A nanobody against a Burkholderiaceae PAAR domain protein

The surface covered by this nanobody was a patch of short strands and loops on a PAAR domain-containing protein from Burkholderiaceae. It offered a mixture of nonpolar side chains, exposed backbone and charged groups.

The target sequence: MRRFYLKVGDKSSTGGTIIGAIPSCIHHGTPLTFLGAQVVCSACGSTGRIVPKGPRWPDNMMGKEAALDGDLCACNCYPHPVMLASQSTMSQRFESHHLTDRASLATALR

The starting nanobody: QVQLVESGGGLVQAGGSLRLSCAASRSDFRMAWVGWYRQAPGKQRELVADILNPVDILYADSVKGRFTIARDNAKNTAYLQMNSLKPEDTAVYYCNAVSSREGYERLWGQGTQVTVSS

Backbone model:
């Protein structure tokens, strides 16, 4: 399984738009975003933040933690919308056993 | 099985205070990325406050200056201090969190009722 990095301008499943950037971390001309970055959610009229969901490897960029497709927008929508990547060239890769052994993966992340 | 448990709700008069707590049912679930939400009858669930780390805190405009979110990592507990309560704060309050050691699965608590009488 692969999880693709999120960038400024990427959408949530309800059409929310990521506005938070790591200006110095550029992928094909567009800054990467990060966990905790703001998302303007037009569906519920609130501004949410990207929060983590699911497996990830550590990837600290300028003091920010990488955000990946499948992370959530913690806005007023219930359930929280899913963040969607616009690109498929930069990703984290997971084997099937990583997805079923969450305690081992969590330990590796720390 | 791990559950998030809210406590500290109850009935209070307008202008009063309550302190909500959110804790995991097992100590090996190390809570992170904690948010407090509320839902009044017939209304949409709304974010009240979240705390991503000690310097990255968000409050809804309706509670700024009245509510304070905090974490005690040693106790693995999150708090919502609610001051100057108003009848419109009446709702079921829920906490939501992940464990960074549990593959980042997000959990919701079952909720605690807060009722503010005028």
């Amino acid at each position: 399984m692969r999880r693709f990095y999120l960038k400024v301008g990427d959408k949530s499943s309800t059409g929310g738009t990521i506005i938070g950037a790591i200006p110095s971390c550029i992928h094909h001309g567009t800054p990467l975003t990060f966990l905790g970055a703001q998302v303007v959610c037009s569906a519920c009229g609130s501004t949410g933040r990207i929060v983590p969901k699911g497996p990830r490897w550590p990837d600290n960029m300028m003091g920010k933690e990488a955000a990946l497709d499948g992370d959530l927008c913690a806005c007023n929508c219930y359930p929280h919308p899913v963040m969607l990547a616009s690109q498929s060239t930069m990703s984290q890769r997971f084997e099937s056993h990583h997805l079923t052994d969450r305690a081992s993966l969590a330990t590796a992340l720390r | 099985q791990v559950q998030l448990v809210e406590s500290g709700g109850g009935l209070v008069q307008a202008g009063g205070s309550l302190r909500l707590s959110c804790a995991a049912s097992r100590s090996d679930f190390r809570m992170a990325w904690v948010g407090w939400y509320r839902q009044a009858p017939g209304k949409q669930r709304e974010l009240v406050a979240d705390i991503l780390n000690p310097v990255d805190i968000l409050y809804a405009d309706s509670v700024k200056g009245r509510f304070t979110i905090a974490r005690d990592n040693a106790k693995n507990t999150a708090y919502l201090q609610m001051n100057s309560l108003k009848p419109e704060d009446t709702a079921v309050y829920y906490c939501n969190a992940v464990s960074s050691r549990e593959g980042y699965e997000r959990l919701w608590g079952q909720g605690t009722q807060v009722t503010v009488s005028s």

Residues were numbered sequentially along each chain, not by an antibody scheme. Every structure and every change in binding described here was a computer prediction rather than an experimental observation.

At the start, the binder's CDR2 gathered around target R49, while W33 in CDR1 lay against target L35, G36, V51 and P52. CDR3 ran along the target loop from P52 to R56, and framework residues met target N76, Y78 and H80. Each step made one substitution in the baseline, the best design up to that point.

Step 1. G103→N, in CDR3, was predicted to be helpful. The glycine had only grazed target G54 and P55, whereas asparagine packed against P55 and formed a backbone-to-backbone hydrogen bond with G54. Glycine leaves a loop very flexible, so adding a side chain may have steadied it in a shape suited to that bond. This design became the baseline.

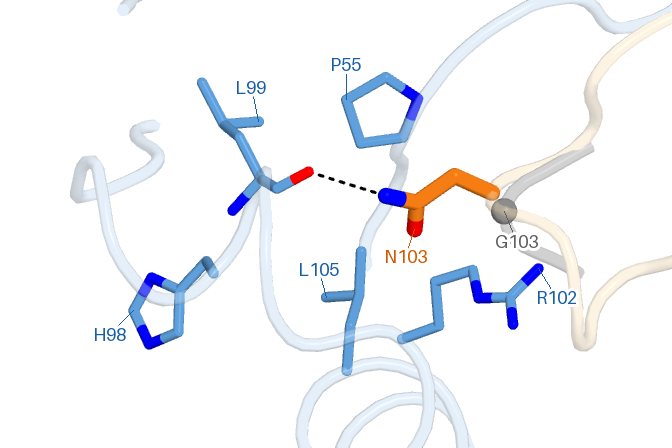
G103→N near target P55, L99 and R102, with the old side chain in gray, the new one in orange and target residues in blue. The close-ups each come from a single predicted structure, whose polar contacts are dashed; the description keeps to bonds found in a majority of the models.

Step 2. With Y104→E, at the next CDR3 position, predicted binding was sharply reduced. The tyrosine had rested against target P52, K53 and R56, and its backbone had hydrogen-bonded to that of G54. Glutamate might seem a natural partner for lysine and arginine, but the variant could not be placed reliably on the target. Charge was apparently no replacement for a broad ring, and the tyrosine stayed.

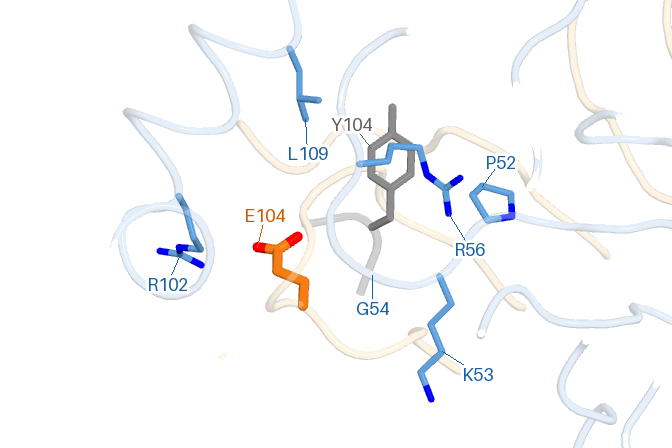
Y104→E, overlaid on the earlier pose, with target P52, K53, G54 and R56.

Step 3. Y104→L was expected to give a much weaker binder. Leucine offered a hydrophobic side chain for the same stretch of target, P52 to R56, yet no dependable binding arrangement emerged. This suggested that tyrosine's flat shape, reach or hydroxyl mattered beyond simple hydrophobicity. The baseline was kept.

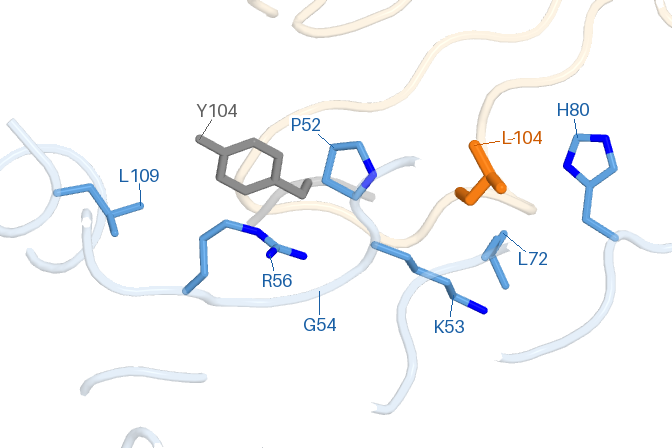
Y104→L, superimposed on the earlier pose, beside target P52, K53, G54 and R56.

Step 4. In CDR2, L52→F was expected to enhance affinity greatly. Leucine had packed only against target R49, while phenylalanine also reached G36, V51 and P52. Nearby, binder W33 gave up target L35 and P52 and met A74, and binder Y37 gained a hydrogen bond to the backbone of target C75. Binder R106 lost touch with target V51. The larger ring probably filled this mostly nonpolar patch better and resettled its neighbors. The substitution was carried forward.

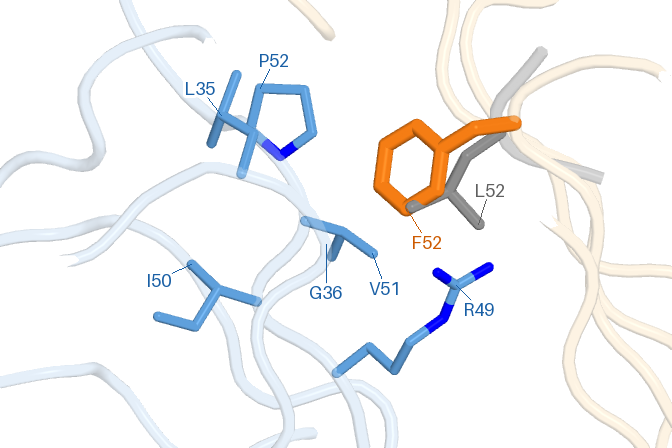
L52→F among target G36, R49, V51 and P52.

Step 5. Y104→S, back in CDR3, was predicted to be very damaging. Serine retained a hydroxyl but had little bulk to replace the tyrosine's packing on target P52, K53 and R56, and the model found no convincing placement. Like glutamate and leucine, it lacked an aromatic ring, which was the likeliest common explanation. It was discarded.

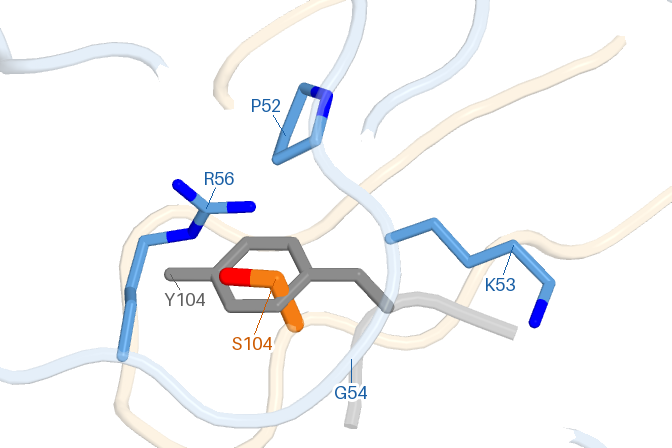
Y104→S with target P52, K53, G54 and R56.

Step 6. Predicted binding was severely reduced by V98→T, near the base of CDR3. The valine had only brushed target P52, yet with threonine the position of the binder became uncertain. So light a contact did not explain so large an effect. The two residues have nearly the same shape, so perhaps a hydroxyl was unwelcome in a nonpolar spot supporting the loop. Valine remained.

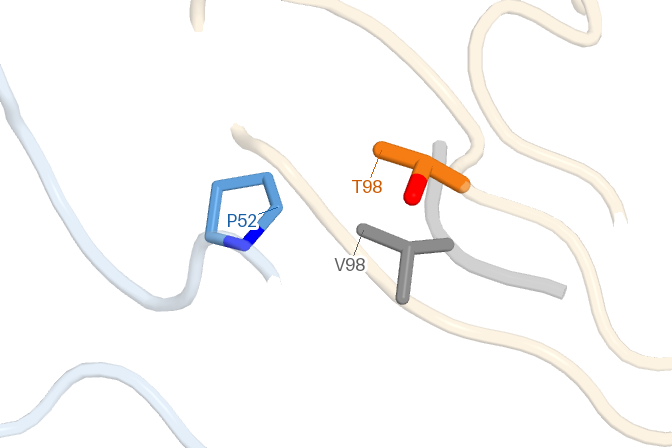
V98→T next to target P52.

Step 7. R106→E, a charge reversal late in CDR3, was predicted to be advantageous. Arginine had packed against target L72 and H80. Glutamate kept the L72 contact and hydrogen-bonded to H80, while binder W108 gained packing on that same histidine. A carboxylate can accept a hydrogen bond from histidine, and the shorter side chain may also have left room for the tryptophan. This became the new baseline.

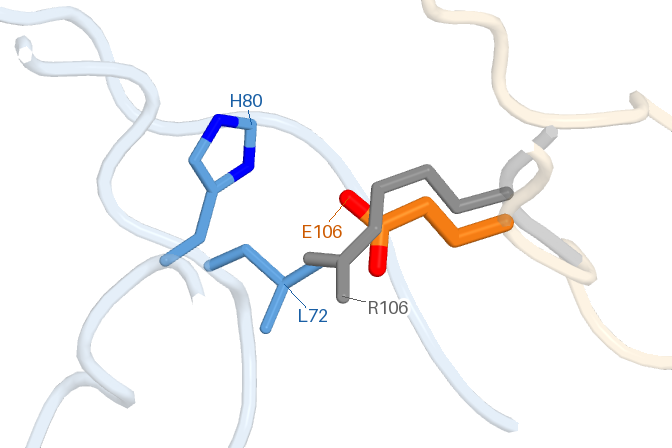
R106→E beside target L72 and H80.

Step 8. V98→Y was predicted to be very harmful. Valine, by now packed against target P52, gave way to a ring that reached V51, L72 and H80 and hydrogen-bonded to H80. Binder F52 also picked up target L35. However, binder Y37, R45 and E106 lost their packing on target H80, Y78 and L72, respectively. The tyrosine seemed to win its contacts by crowding out established ones, and it was not adopted.

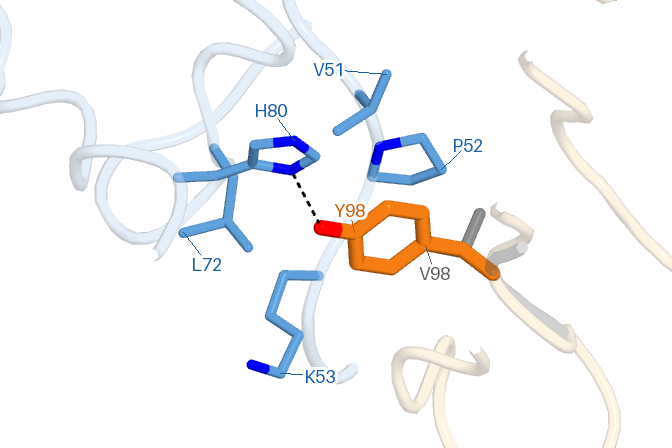
V98→Y with target V51, P52, L72 and H80.

Step 9. N103→R left predicted binding essentially unchanged. Arginine preserved the backbone hydrogen bond from CDR3 to target G54, although it lost the asparagine's packing on G54 and P55. That suggested the main chain mattered more here than the side chain. The baseline kept its asparagine.

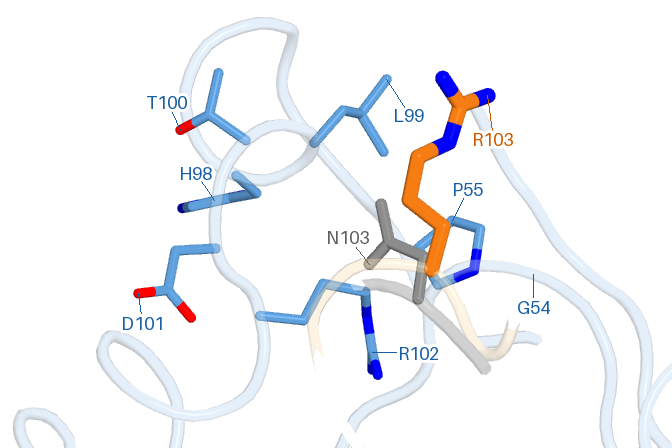
N103→R near target G54, P55, D101 and R102.

Step 10. Y104→L, now made in the baseline containing F52 and E106, was again expected to reduce affinity greatly. The packing on target P52, K53 and R56 disappeared, and leucine merely skimmed target R102. Binder N103 lost both its bond to target G54 and its packing on P55, while binder R101 came close to the similarly charged target R110. The tyrosine therefore appeared to hold the neighboring loop in place, and it was retained.

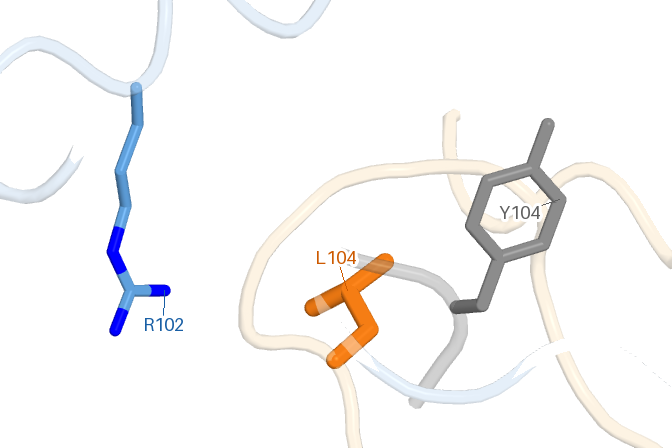
Y104→L near target R102, with the old binder overlaid on the new pose.

Step 11. N103→D was predicted to be tolerated, with no real gain or loss. Aspartate, nearly identical to asparagine in shape, reproduced the backbone bond to target G54 and the packing on G54 and P55. Neutral, positive and negative side chains had now fared alike, consistent with an interaction that depended on backbone. The baseline stood.

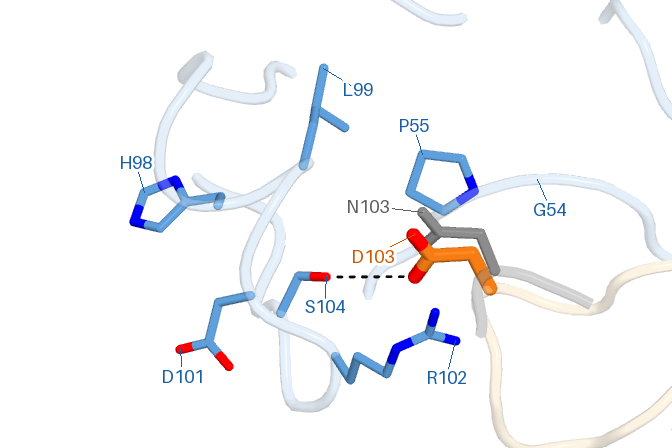
N103→D near target G54, P55, D101 and R102.

Step 12. The CDR2 variant F52→I was expected to be a weaker binder. Like the original leucine, isoleucine touched only target R49, giving up G36, V51 and P52. Binder W33 left target A74 for L35, G36 and P52, and binder Y37 lost its bond to target C75. This near reversal of step 4 supported the idea that the ring organized the patch. Phenylalanine stayed.

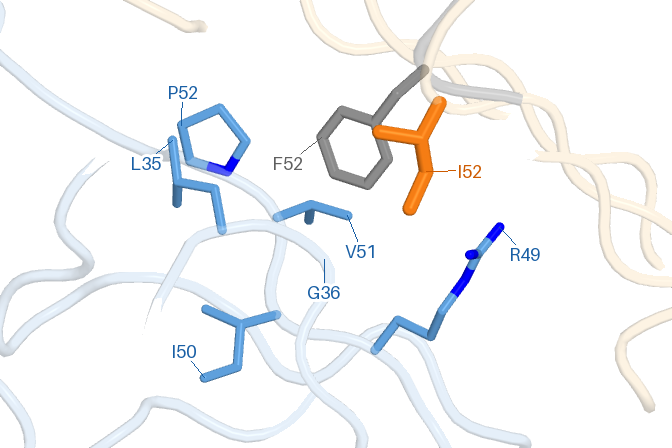
F52→I among target G36, R49, V51 and P52.

Step 13. E102→H, in CDR3, was predicted to be harmless but no better. The glutamate had sat near another negative charge, target D101. Histidine hydrogen-bonded to that aspartate and made a backbone-to-backbone bond with target R102, and binder N103 gained a bond to the backbone of target T100. The contacts did not explain why this brought no benefit, and the substitution was not kept.

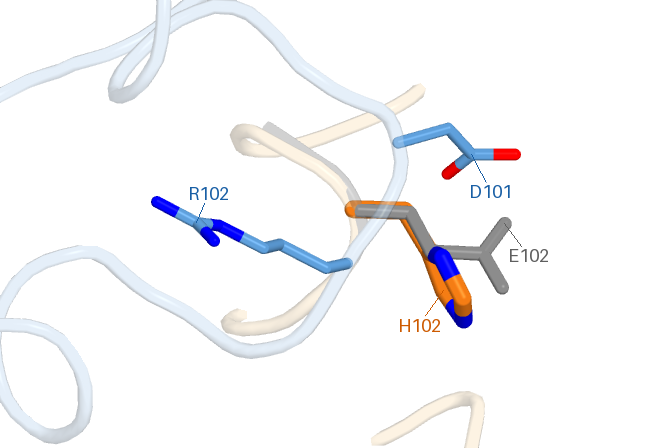
E102→H with target D101 and R102.

Step 14. Predicted binding was about the same after R101→G. Neither residue held a lasting contact with the target from this CDR3 position. The loop's backbone bonds shifted, however: binder E102 gained one to target R56, and the bond to target G54 passed from binder N103 to Y104. These exchanges may have balanced out, and the baseline was unchanged.

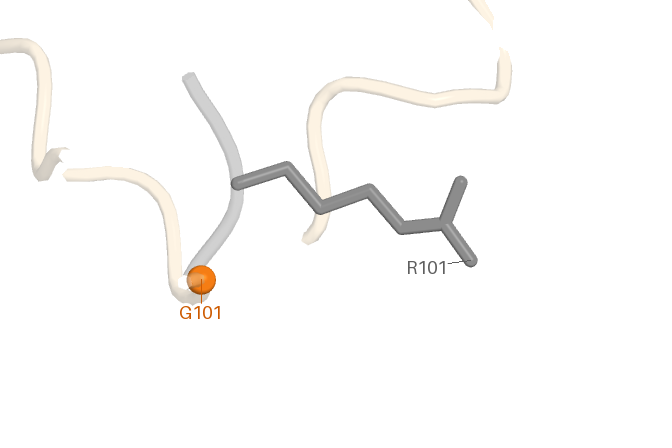
R101→G, with no target residue close enough to be drawn.

Step 15. R101→W was predicted to be tolerated, making no appreciable difference. Tryptophan, like arginine, found no steady partner on the target. Since tiny, charged and bulky residues all behaved alike, this side chain probably faced solvent. Arginine was left in place.

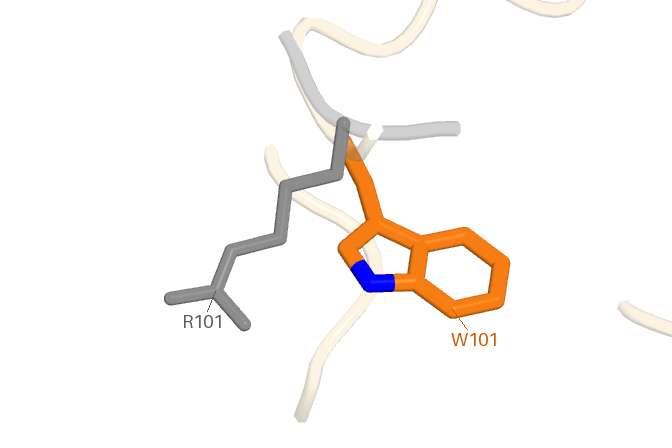
R101→W, with no target residue within drawing range.

Step 16. V98→L was expected to reduce affinity. Leucine kept the valine's contact with target P52 and added V51, but binder N103 lost its packing on target P55. As with tyrosine, extra bulk came at a cost elsewhere. Together with the threonine result, this pointed to a site suited to something both small and nonpolar. Valine was retained.

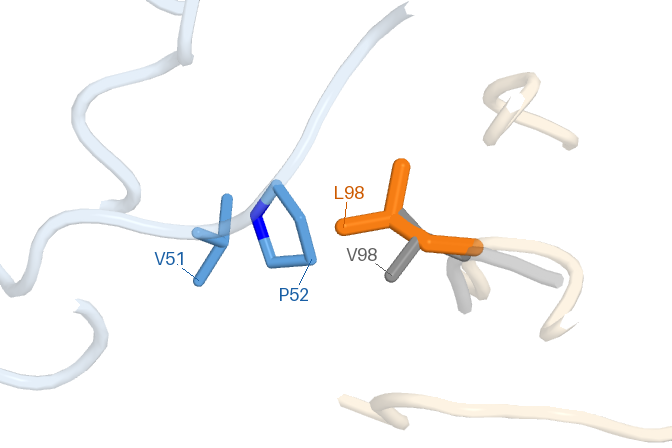
V98→L beside target V51 and P52.

The best design overall was the one reached in step 7, carrying L52→F/G103→N/R106→E. It was expected to be a much stronger binder than the starting nanobody, and its interface was modelled with confidence.

Its sequence: QVQLVESGGGLVQAGGSLRLSCAASRSDFRMAWVGWYRQAPGKQRELVADIFNPVDILYADSVKGRFTIARDNAKNTAYLQMNSLKPEDTAVYYCNAVSSRENYEELWGQGTQVTVSS

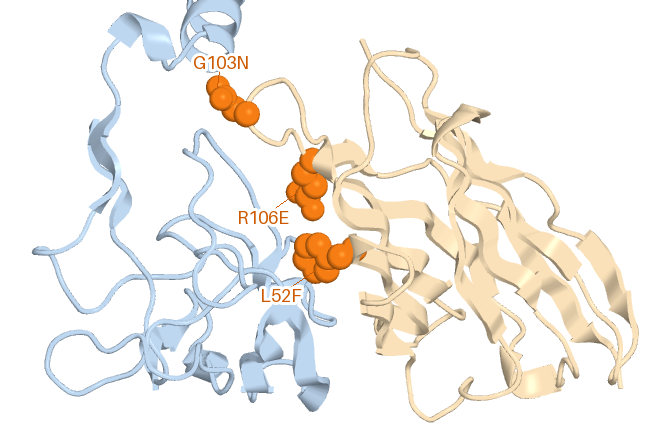
The whole final complex, with the target in pale blue, the binder in pale orange and the side chains that differ from the start as orange spheres.

For this target, the predictions favored two aromatic anchors on the binder: phenylalanine at 52, spanning target G36, R49, V51 and P52, and tyrosine at 104, against target P52, K53 and R56. They also favored a small, nonpolar valine at binder position 98, and glutamate over arginine at 106, where it hydrogen-bonded to target H80. At binder position 103, asparagine, aspartate and arginine all supported the backbone bond to target G54 and were preferable to glycine. Binder positions 101 and 102 accepted the substitutions tried.

The rest of the modelled interface was never varied, so its preferences remained untested. Binder D50 and D56 formed salt bridges with target R49, L58 packed against it, and W33 covered target V51 and A74. Framework residues Y37, Q44, R45, L47 and W108 lined the target from C75 to H80.

The predictions argued against aliphatic residues at binder position 52, non-aromatic ones at 104, and polar or larger ones at 98, especially where a new contact came at the expense of those its neighbors already made.